# Comparing minibinder variants against a sigma-70 factor

The target is a sigma-70 family RNA polymerase sigma factor from Planctomycetota.

Target sequence: MSTSQGQSDSPQHDLVRRAVQGDIDALTELLATHGPQVEAKLKIGRQWRNVLEPGDVMQVTYLEAFMQIGSFRPDRADAFTAWLRRIAENNLRDAIRGLERQKQPQPCRRVEAGVTADSFVCLYEHLAATSATPSRIVAKEDTKRLLEAAIAGLPDDYAATVRMYDLEGRPIAEVCKTMNRSAGAVHMLRARAHDRLCELLGSASNWFGSRA

Starting binder: SLEERLLLRRAHLNRRMRAAFRVFEVVAREPSEERRAAAQRFLDLVVENYLARFPAGVERAIEAAR

Structure prediction before any mutation:
């Protein structure tokens, strides 16, 4: 009899209002209701369907909806599904860009092997392109110092992969032989190393800009 | 190849892990027991598969939020 206080029979509009005001259970219910519709309309190109599913996109979408719901404008009658779909489509686009970047060749196209200042600039530009954070233009010497510090903070396998493949420009077969690992394993280590470097450089780029 | 598929899927999953950390930071600062429980229900529903794939990173974020 007294169970109705927190369980409104209100229309969809009331549920949206409560979610915007910070009612997490209201948001969870909205996502359960509208999420499947948005998921069903996601179009993932044939070349990506074996490595990316609509559910993968939707899980990131729900997390971002949680972070953004407080700024959602409930004024529009059908706005929640449209808003959620926009987030999902942005996430799909970002996921595809990330997948395309993991397949990209070495950043440097030099004919001679070995580490140069241009090697560090090429790697920095490659990493900055995968980041959502704008990067400052930095001098070659500052770029080298920044990346040397970041690479030194990596696990040994990650650091070795970046040094041999990205900086020295060694062929994948040579890196595999040196590390005693398959090409797939080396590319996986590289992807992890790049993710870690992007995180470190995001923090360091703010610090780096204040210390120039 | 299977290795290539795993590599590409790994890049997407790392993006999900970063998103989970932002959510955990908000949840960890919630003072109300009721609201923390609601946030945990949200996370259990939404990120459960994510935890199964990258449990060390998420567990560390939870522990740091103590």
């Amino acid at each position: 009899m007294s169970t109705s206080q927190g369980q409104s029979d209100s229309p969809q509009h009331d549920l949206v209002r409560r979610a915007v005001q910070g009612d997490i259970d209201a948001l969870t219910e909205l996502l359960a209701t509208h999420g499947p519709q948005v998921e069903a309309k996601l179009k993932i190109g044939r070349q990506w369907r074996n490595v990316l599913e609509p559910g993968d996109v939707m899980q990131v979408t729900y997390l971002e909806a949680f972070m953004q719901i407080g700024s959602f404008r409930p004024d529009r009658a059908d706005a929640f599904t449209a808003w959620l779909r926009r987030i999902a489509e942005n996430n799909l686009r970002d996921a595809i860009r990330g997948l395309e970047r993991q397949k990209q060749p070495q950043p440097c196209r030099r004919v001679e092997a070995g580490v140069t200042a241009d090697s560090f600039v090429c790697l920095y530009e490659h990493l900055a392109a995968t980041s959502a954070t704008p990067s400052r233009i930095v001098a070659k010497e500052d770029t080298k110092r920044l990346l040397e510090a970041a690479i030194a903070g990596l696990p040994d396998d990650y650091a070795a992969t970046v040094r041999m493949y990205d900086l020295e420009g060694r062929p994948i077969a040579e890196v595999c032989k040196t590390m005693n690992r398959s090409a797939g394993a080396v590319h996986m280590l590289r992807a992890r190393a790049h993710d870690r470097l992007c995180e470190l450089l995001g923090s360091a780029s703010n610090w780096f800009g204040s210390r120039a | 190849s299977l290795e290539e598929r795993l590599l590409l899927r790994r890049a997407h999953l790392n993006r999900r892990m970063r998103a989970a950390f932002r959510v955990f930071e908000v949840v960890a600062r919630e003072p109300s027991e009721e609201r923390r429980a609601a946030a945990q229900r949200f996370l259990d529903l939404v990120v459960e598969n994510y935890l199964a794939r990258f449990p060390a990173g998420v567990e560390r974020a939870i522990e740091a939020a103590r």

Nothing here is measured in a lab: every structure and every effect on binding is a computed prediction.

## The middle of helix 2 and the start of helix 1

Engineered into the starting binder, R10G and F42S greatly loosen predicted binding. F42, on binder helix 2, nestles against target I24, L31, L63 and F66, whereas R10, on helix 1, has no lasting partner. The variant cannot be placed reliably on the target. Serine is probably too small and polar for that hydrophobic patch, though glycine may also destabilize helix 1. The starting design remains the incumbent.

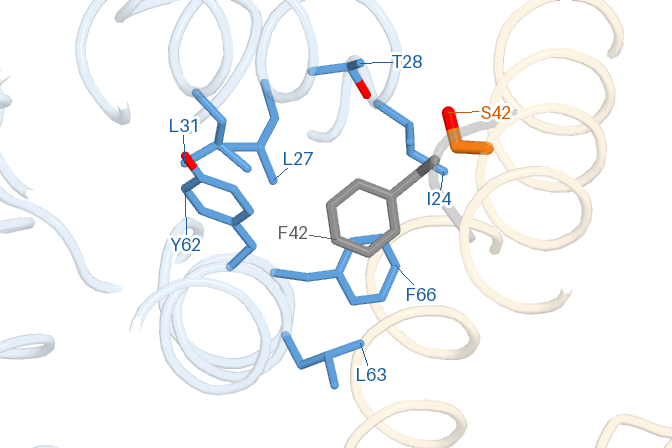
F42S laid onto the earlier pose, with the old side chain gray, the new one orange and target residues, including I24, L31, L63 and F66, blue. These views use one predicted model apiece and draw its polar contacts as dashes; the text counts only contacts that most of the models share.

Under R5F, computed affinity hardly moves, so the change is not kept. Arginine and phenylalanine both rest against target V51, suggesting that a ring adds little here. The binder shifts, and its L8, H12 and R15 lose packing against target K103, L52 and D94, respectively.

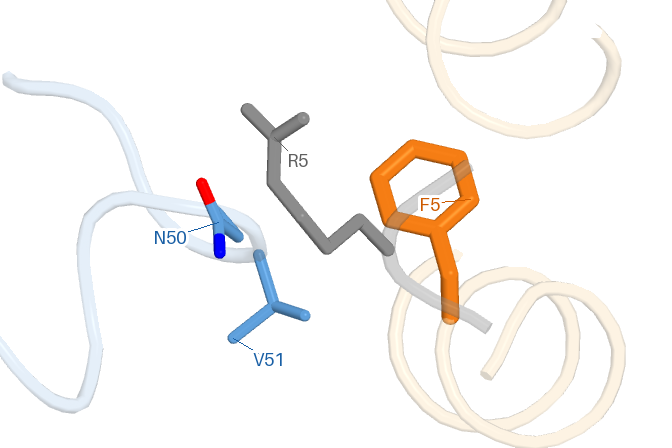
R5F beside target N50 and V51.

The variant with R10D and L45P shows reduced predicted binding. Binder L45 normally leans on target T28, R10 has no stable contact to lose, and the variant has no dependable pose. Proline likely disrupts helix 2, since it cannot donate a backbone hydrogen bond, but the charge reversal may contribute.

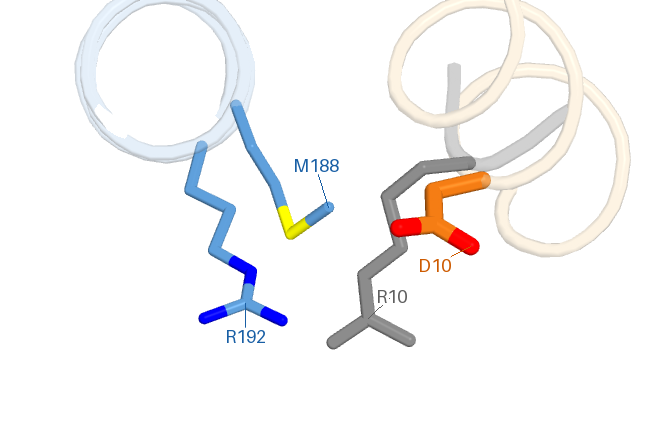
R10D overlaid on the earlier pose, near target M188 and R192.

Introduced into the incumbent, R41E sharply weakens modelled binding. R41 on binder helix 2 forms a salt bridge with target D25, and with glutamate there, no convincing complex emerges. The likely cause is that an attraction becomes a repulsion between two acids.

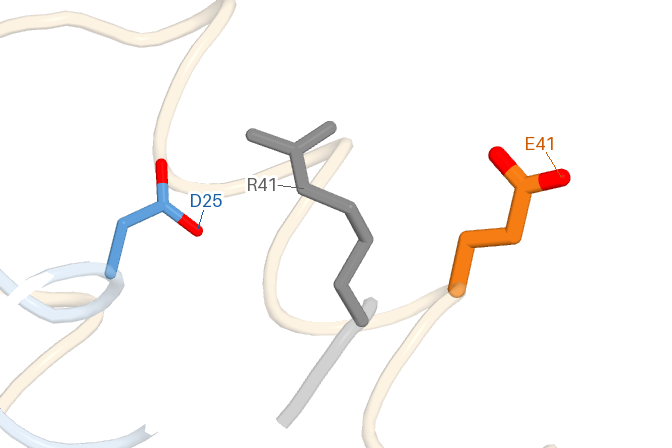
R41E superimposed on the earlier pose, with target D25.

With L8H and F42N, predicted affinity falls steeply. Binder L8 lies against target V51, L99 and K103, while F42 covers the patch around target I24 and F66. The variant's placement is uncertain. Both helices trade a hydrophobic side chain for a more polar one that is costlier to bury, so either change could be responsible.

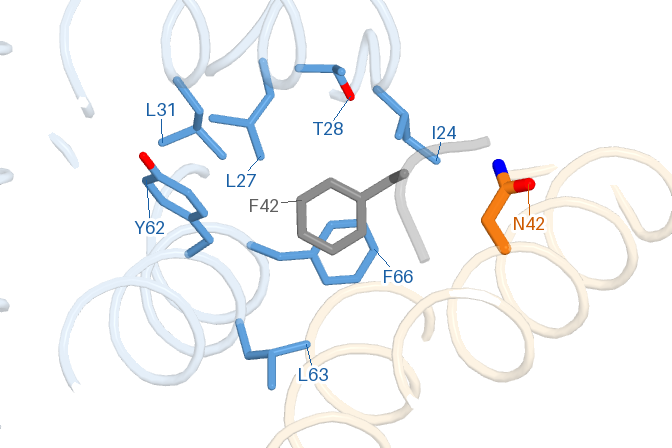
F42N on the earlier pose, among target I24, L31, L63 and F66.

The variant carrying L7P and L8D is predicted to bind less well. Binder L7 only grazes target A191, but L8 has a largely nonpolar seat by target V51 and L99. No reliable pose results, plausibly because aspartate brings a charge into that seat, proline distorts helix 1, or both. The starting design is still the incumbent.

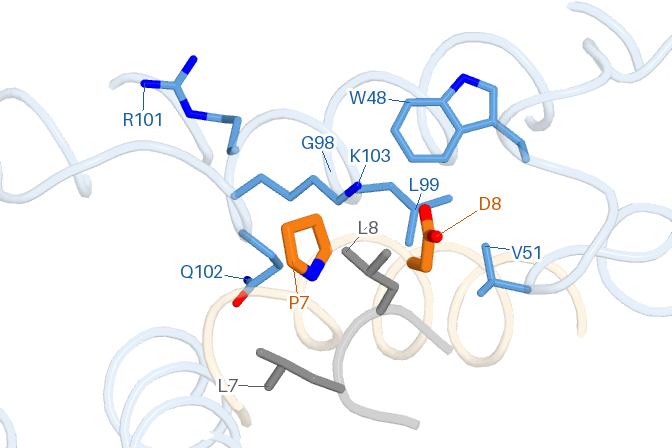
L7P and L8D mapped onto the earlier pose, near target V51, L99, Q102 and K103.

Built into the incumbent, R5N and L7R tighten predicted binding, and both carry forward. Binder N5 stays against target V51 and adds a hydrogen bond to the backbone of N50, while binder R7 bonds to the backbone of target Q102. As the pose adjusts, binder L8 reaches target Q102, H12 meets target A95, and R60 pairs with target E53, although R16 loses its hydrogen bond to target Q59. The new backbone bonds may explain the gain, but neither change is tested alone.

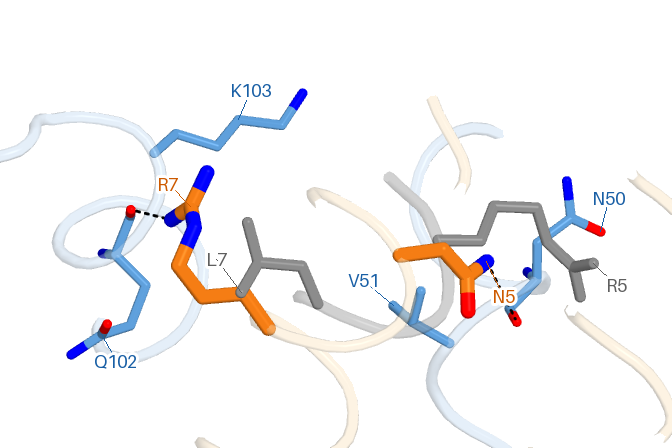
R5N and L7R with target N50, V51, Q102 and K103, the old binder laid onto the new pose.

## Farther along both helices

Under F21Y and A28W, computed affinity moves downward. Neither original residue on binder helix 1 holds a steady contact. Both replacements settle against target W207, while the binder shifts and its H12 leaves target A95. The larger rings may draw the helix away from a better fit, and the pair is dropped.

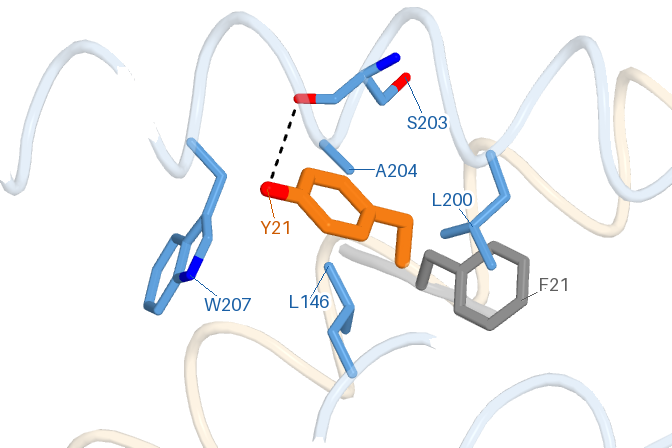
F21Y near target L146, L200 and W207, with the old binder overlaid on the new pose.

The R15E variant shows weaker modelled binding. Binder R15, midway along helix 1, lies against target D94 and forms a salt bridge with it. Glutamate finds no lasting partner, and the shifted pose also breaks the bridge from binder E4 to target K103. As at binder position 41, an acid facing a target aspartate appears unfavorable.

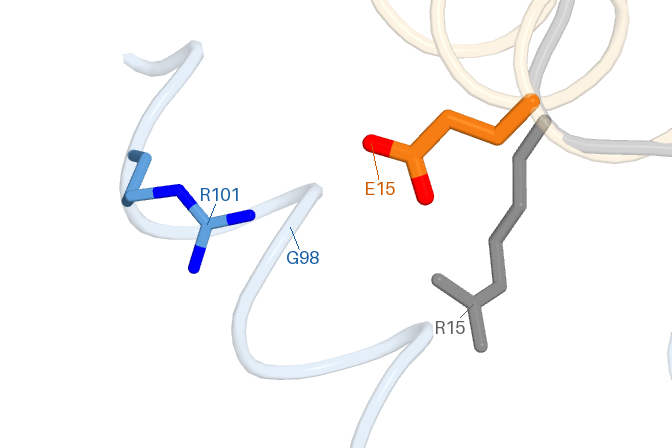
R15E near target G98 and R101, with the old binder placed on the new pose.

Added to the incumbent, A39G and P55T strengthen predicted binding, and both are kept. On binder helix 2, A39 brushes target I24 and F66, and glycine brushes only I24. Position 55 has no steady contact either way. Binder R16 regains its hydrogen bond to target Q59, while R22 loses its bridge to target E64. These contacts do not clearly explain the gain; removing a helical proline may relieve strain.

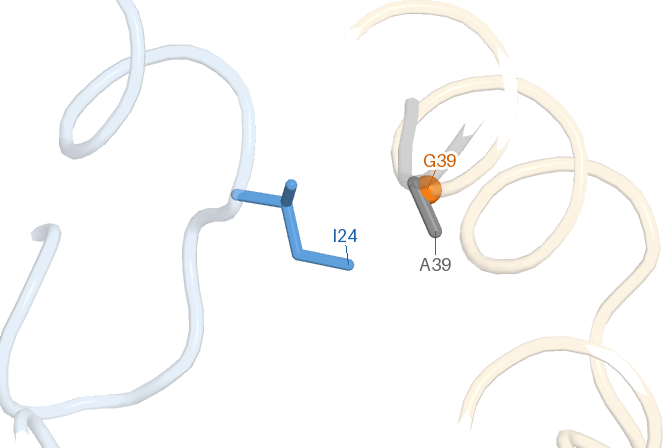
A39G beside target I24, with the old binder superimposed on the new pose.

## The central hydrophobic patch and its surroundings

With F42R alone, expected affinity drops a long way. The binder gives up the ring seated against target I24, L31, L63 and F66, and no trustworthy pose remains. This isolates position 42: arginine is large, so bulk is apparently insufficient when it brings a charge to a nonpolar surface.

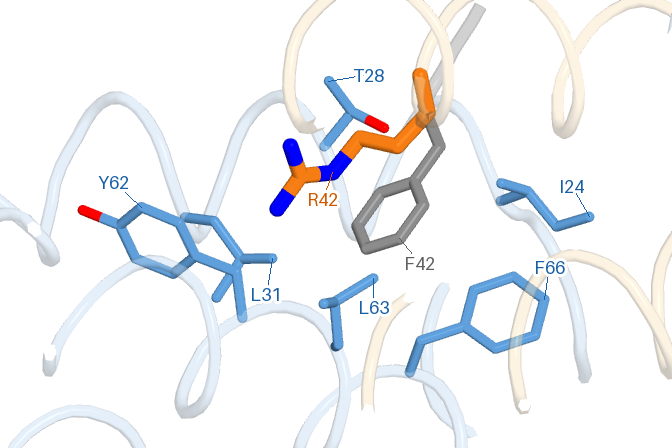
F42R laid onto the earlier pose, amid target I24, L31, L63 and F66.

The R16F variant shows greatly improved predicted binding and becomes the incumbent. On binder helix 1, R16 bridges to target D56, hydrogen-bonds to Q59 and touches V60. Phenylalanine instead lies across target Q59, V60 and L63, and burying that surface probably outweighs the lost polar bonds. In the shifted pose, binder Y50 meets target D56 and R22 recovers target E64, while binder H12, F24 and R35 let go of target A95, W207 and G22, respectively.

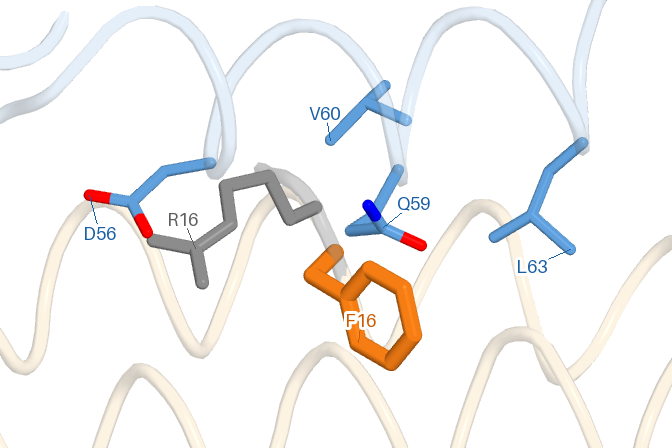
R16F with target D56, Q59, V60 and L63.

Engineered into this incumbent, F16I and F42Q severely loosen computed binding. The binder loses one ring from target Q59, V60 and L63 and another from target I24, L31, Y62 and F66, leaving no well-defined complex. Glutamine fits the pattern of polar residues faring badly at position 42, so isoleucine's own effect is unknown.

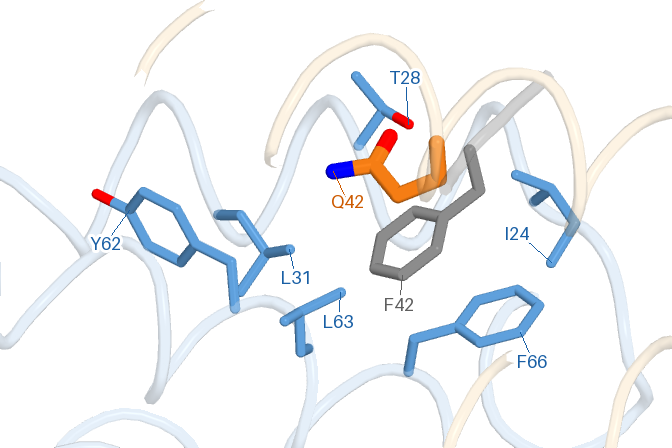
F42Q among target I24, L31, Y62 and F66.

Under N14G and E48R, predicted affinity stays about level, and the incumbent stands. Binder position 14 loses a glancing contact with target L201, and position 48, previously free, gains one with target N206. The pose shifts, but both positions seem peripheral.

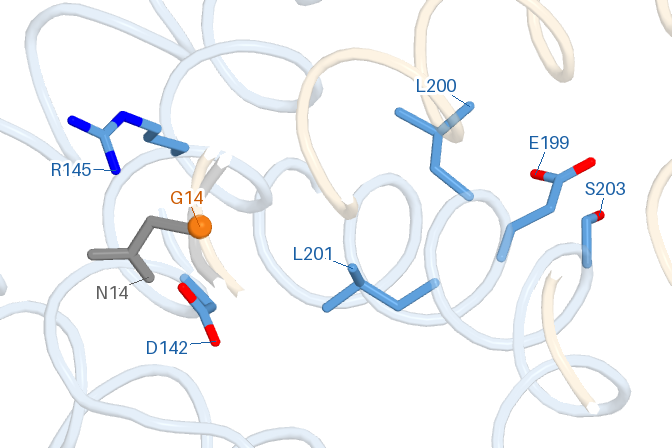
N14G near target D142, R145 and L201.

The variant combining F42R and D44W shows much lower predicted binding. Binder R42 reaches target I24 and T28 but lacks phenylalanine's contacts with L31, Y62 and F66. Binder position 44, previously unengaged, now rests on target K144 and L147. Helix 1 picks up target C198, L201 and G202, while binder A19, V26 and R41 lose target L63, F66 and D25, respectively. The new contacts apparently cannot compensate for disrupting the central patch.

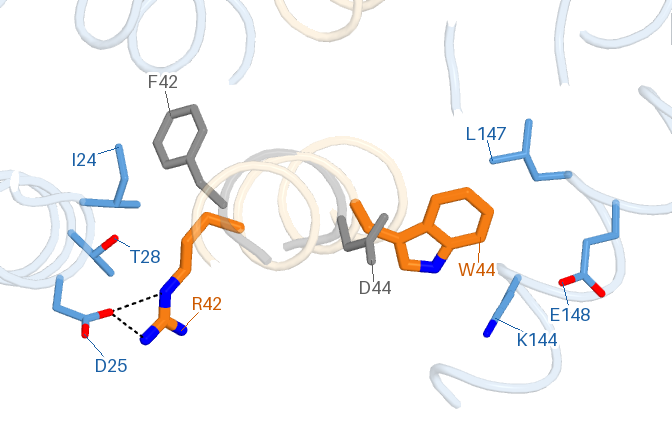
F42R and D44W near target I24, T28, K144 and L147, with the old binder laid onto the new pose.

## The interface as a whole

The best-ranked design carries R5N, L7R, R16F, A39G and P55T. Its complex is confidently modelled, and its predicted binding is far better than the starting binder's.

Final sequence: SLEENLRLRRAHLNRFMRAAFRVFEVVAREPSEERRAAGQRFLDLVVENYLARFTAGVERAIEAAR

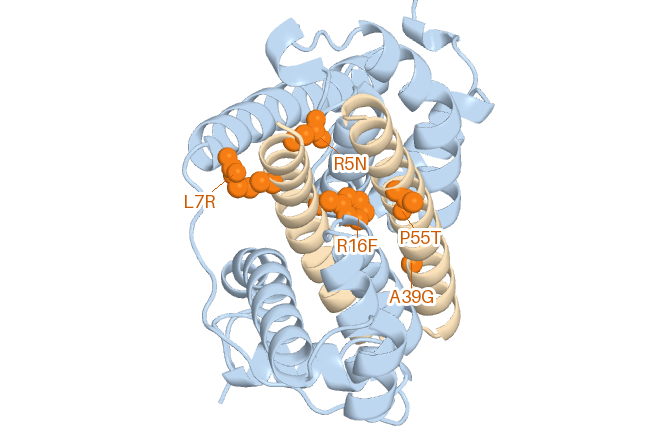
The final complex, with the target pale blue, the binder pale orange and side chains that differ from the start as orange spheres.

The predictions favor a hydrophobic center, with binder F42 against target I24, L31, Y62 and F66, and binder F16 against target Q59, V60 and L63. Single changes support phenylalanine over arginine at both positions, although other nonpolar residues at 42 are untested. Binder A19, V23, V26 and V46 extend this surface.

Around it, they favor positive charges at binder positions 15 and 41, facing target D94 and D25. At the start of helix 1, paired changes suggest keeping L8 hydrophobic, with side chains at 5 and 7 that can hydrogen-bond to the target backbone. G39 and T55 are favored as a pair, for unclear reasons.

The predictions argue against polar or charged residues at binder position 42 and acids at 15 or 41. More tentatively, they disfavor prolines within the helices and added bulk at 21 and 28, even when it creates new contacts.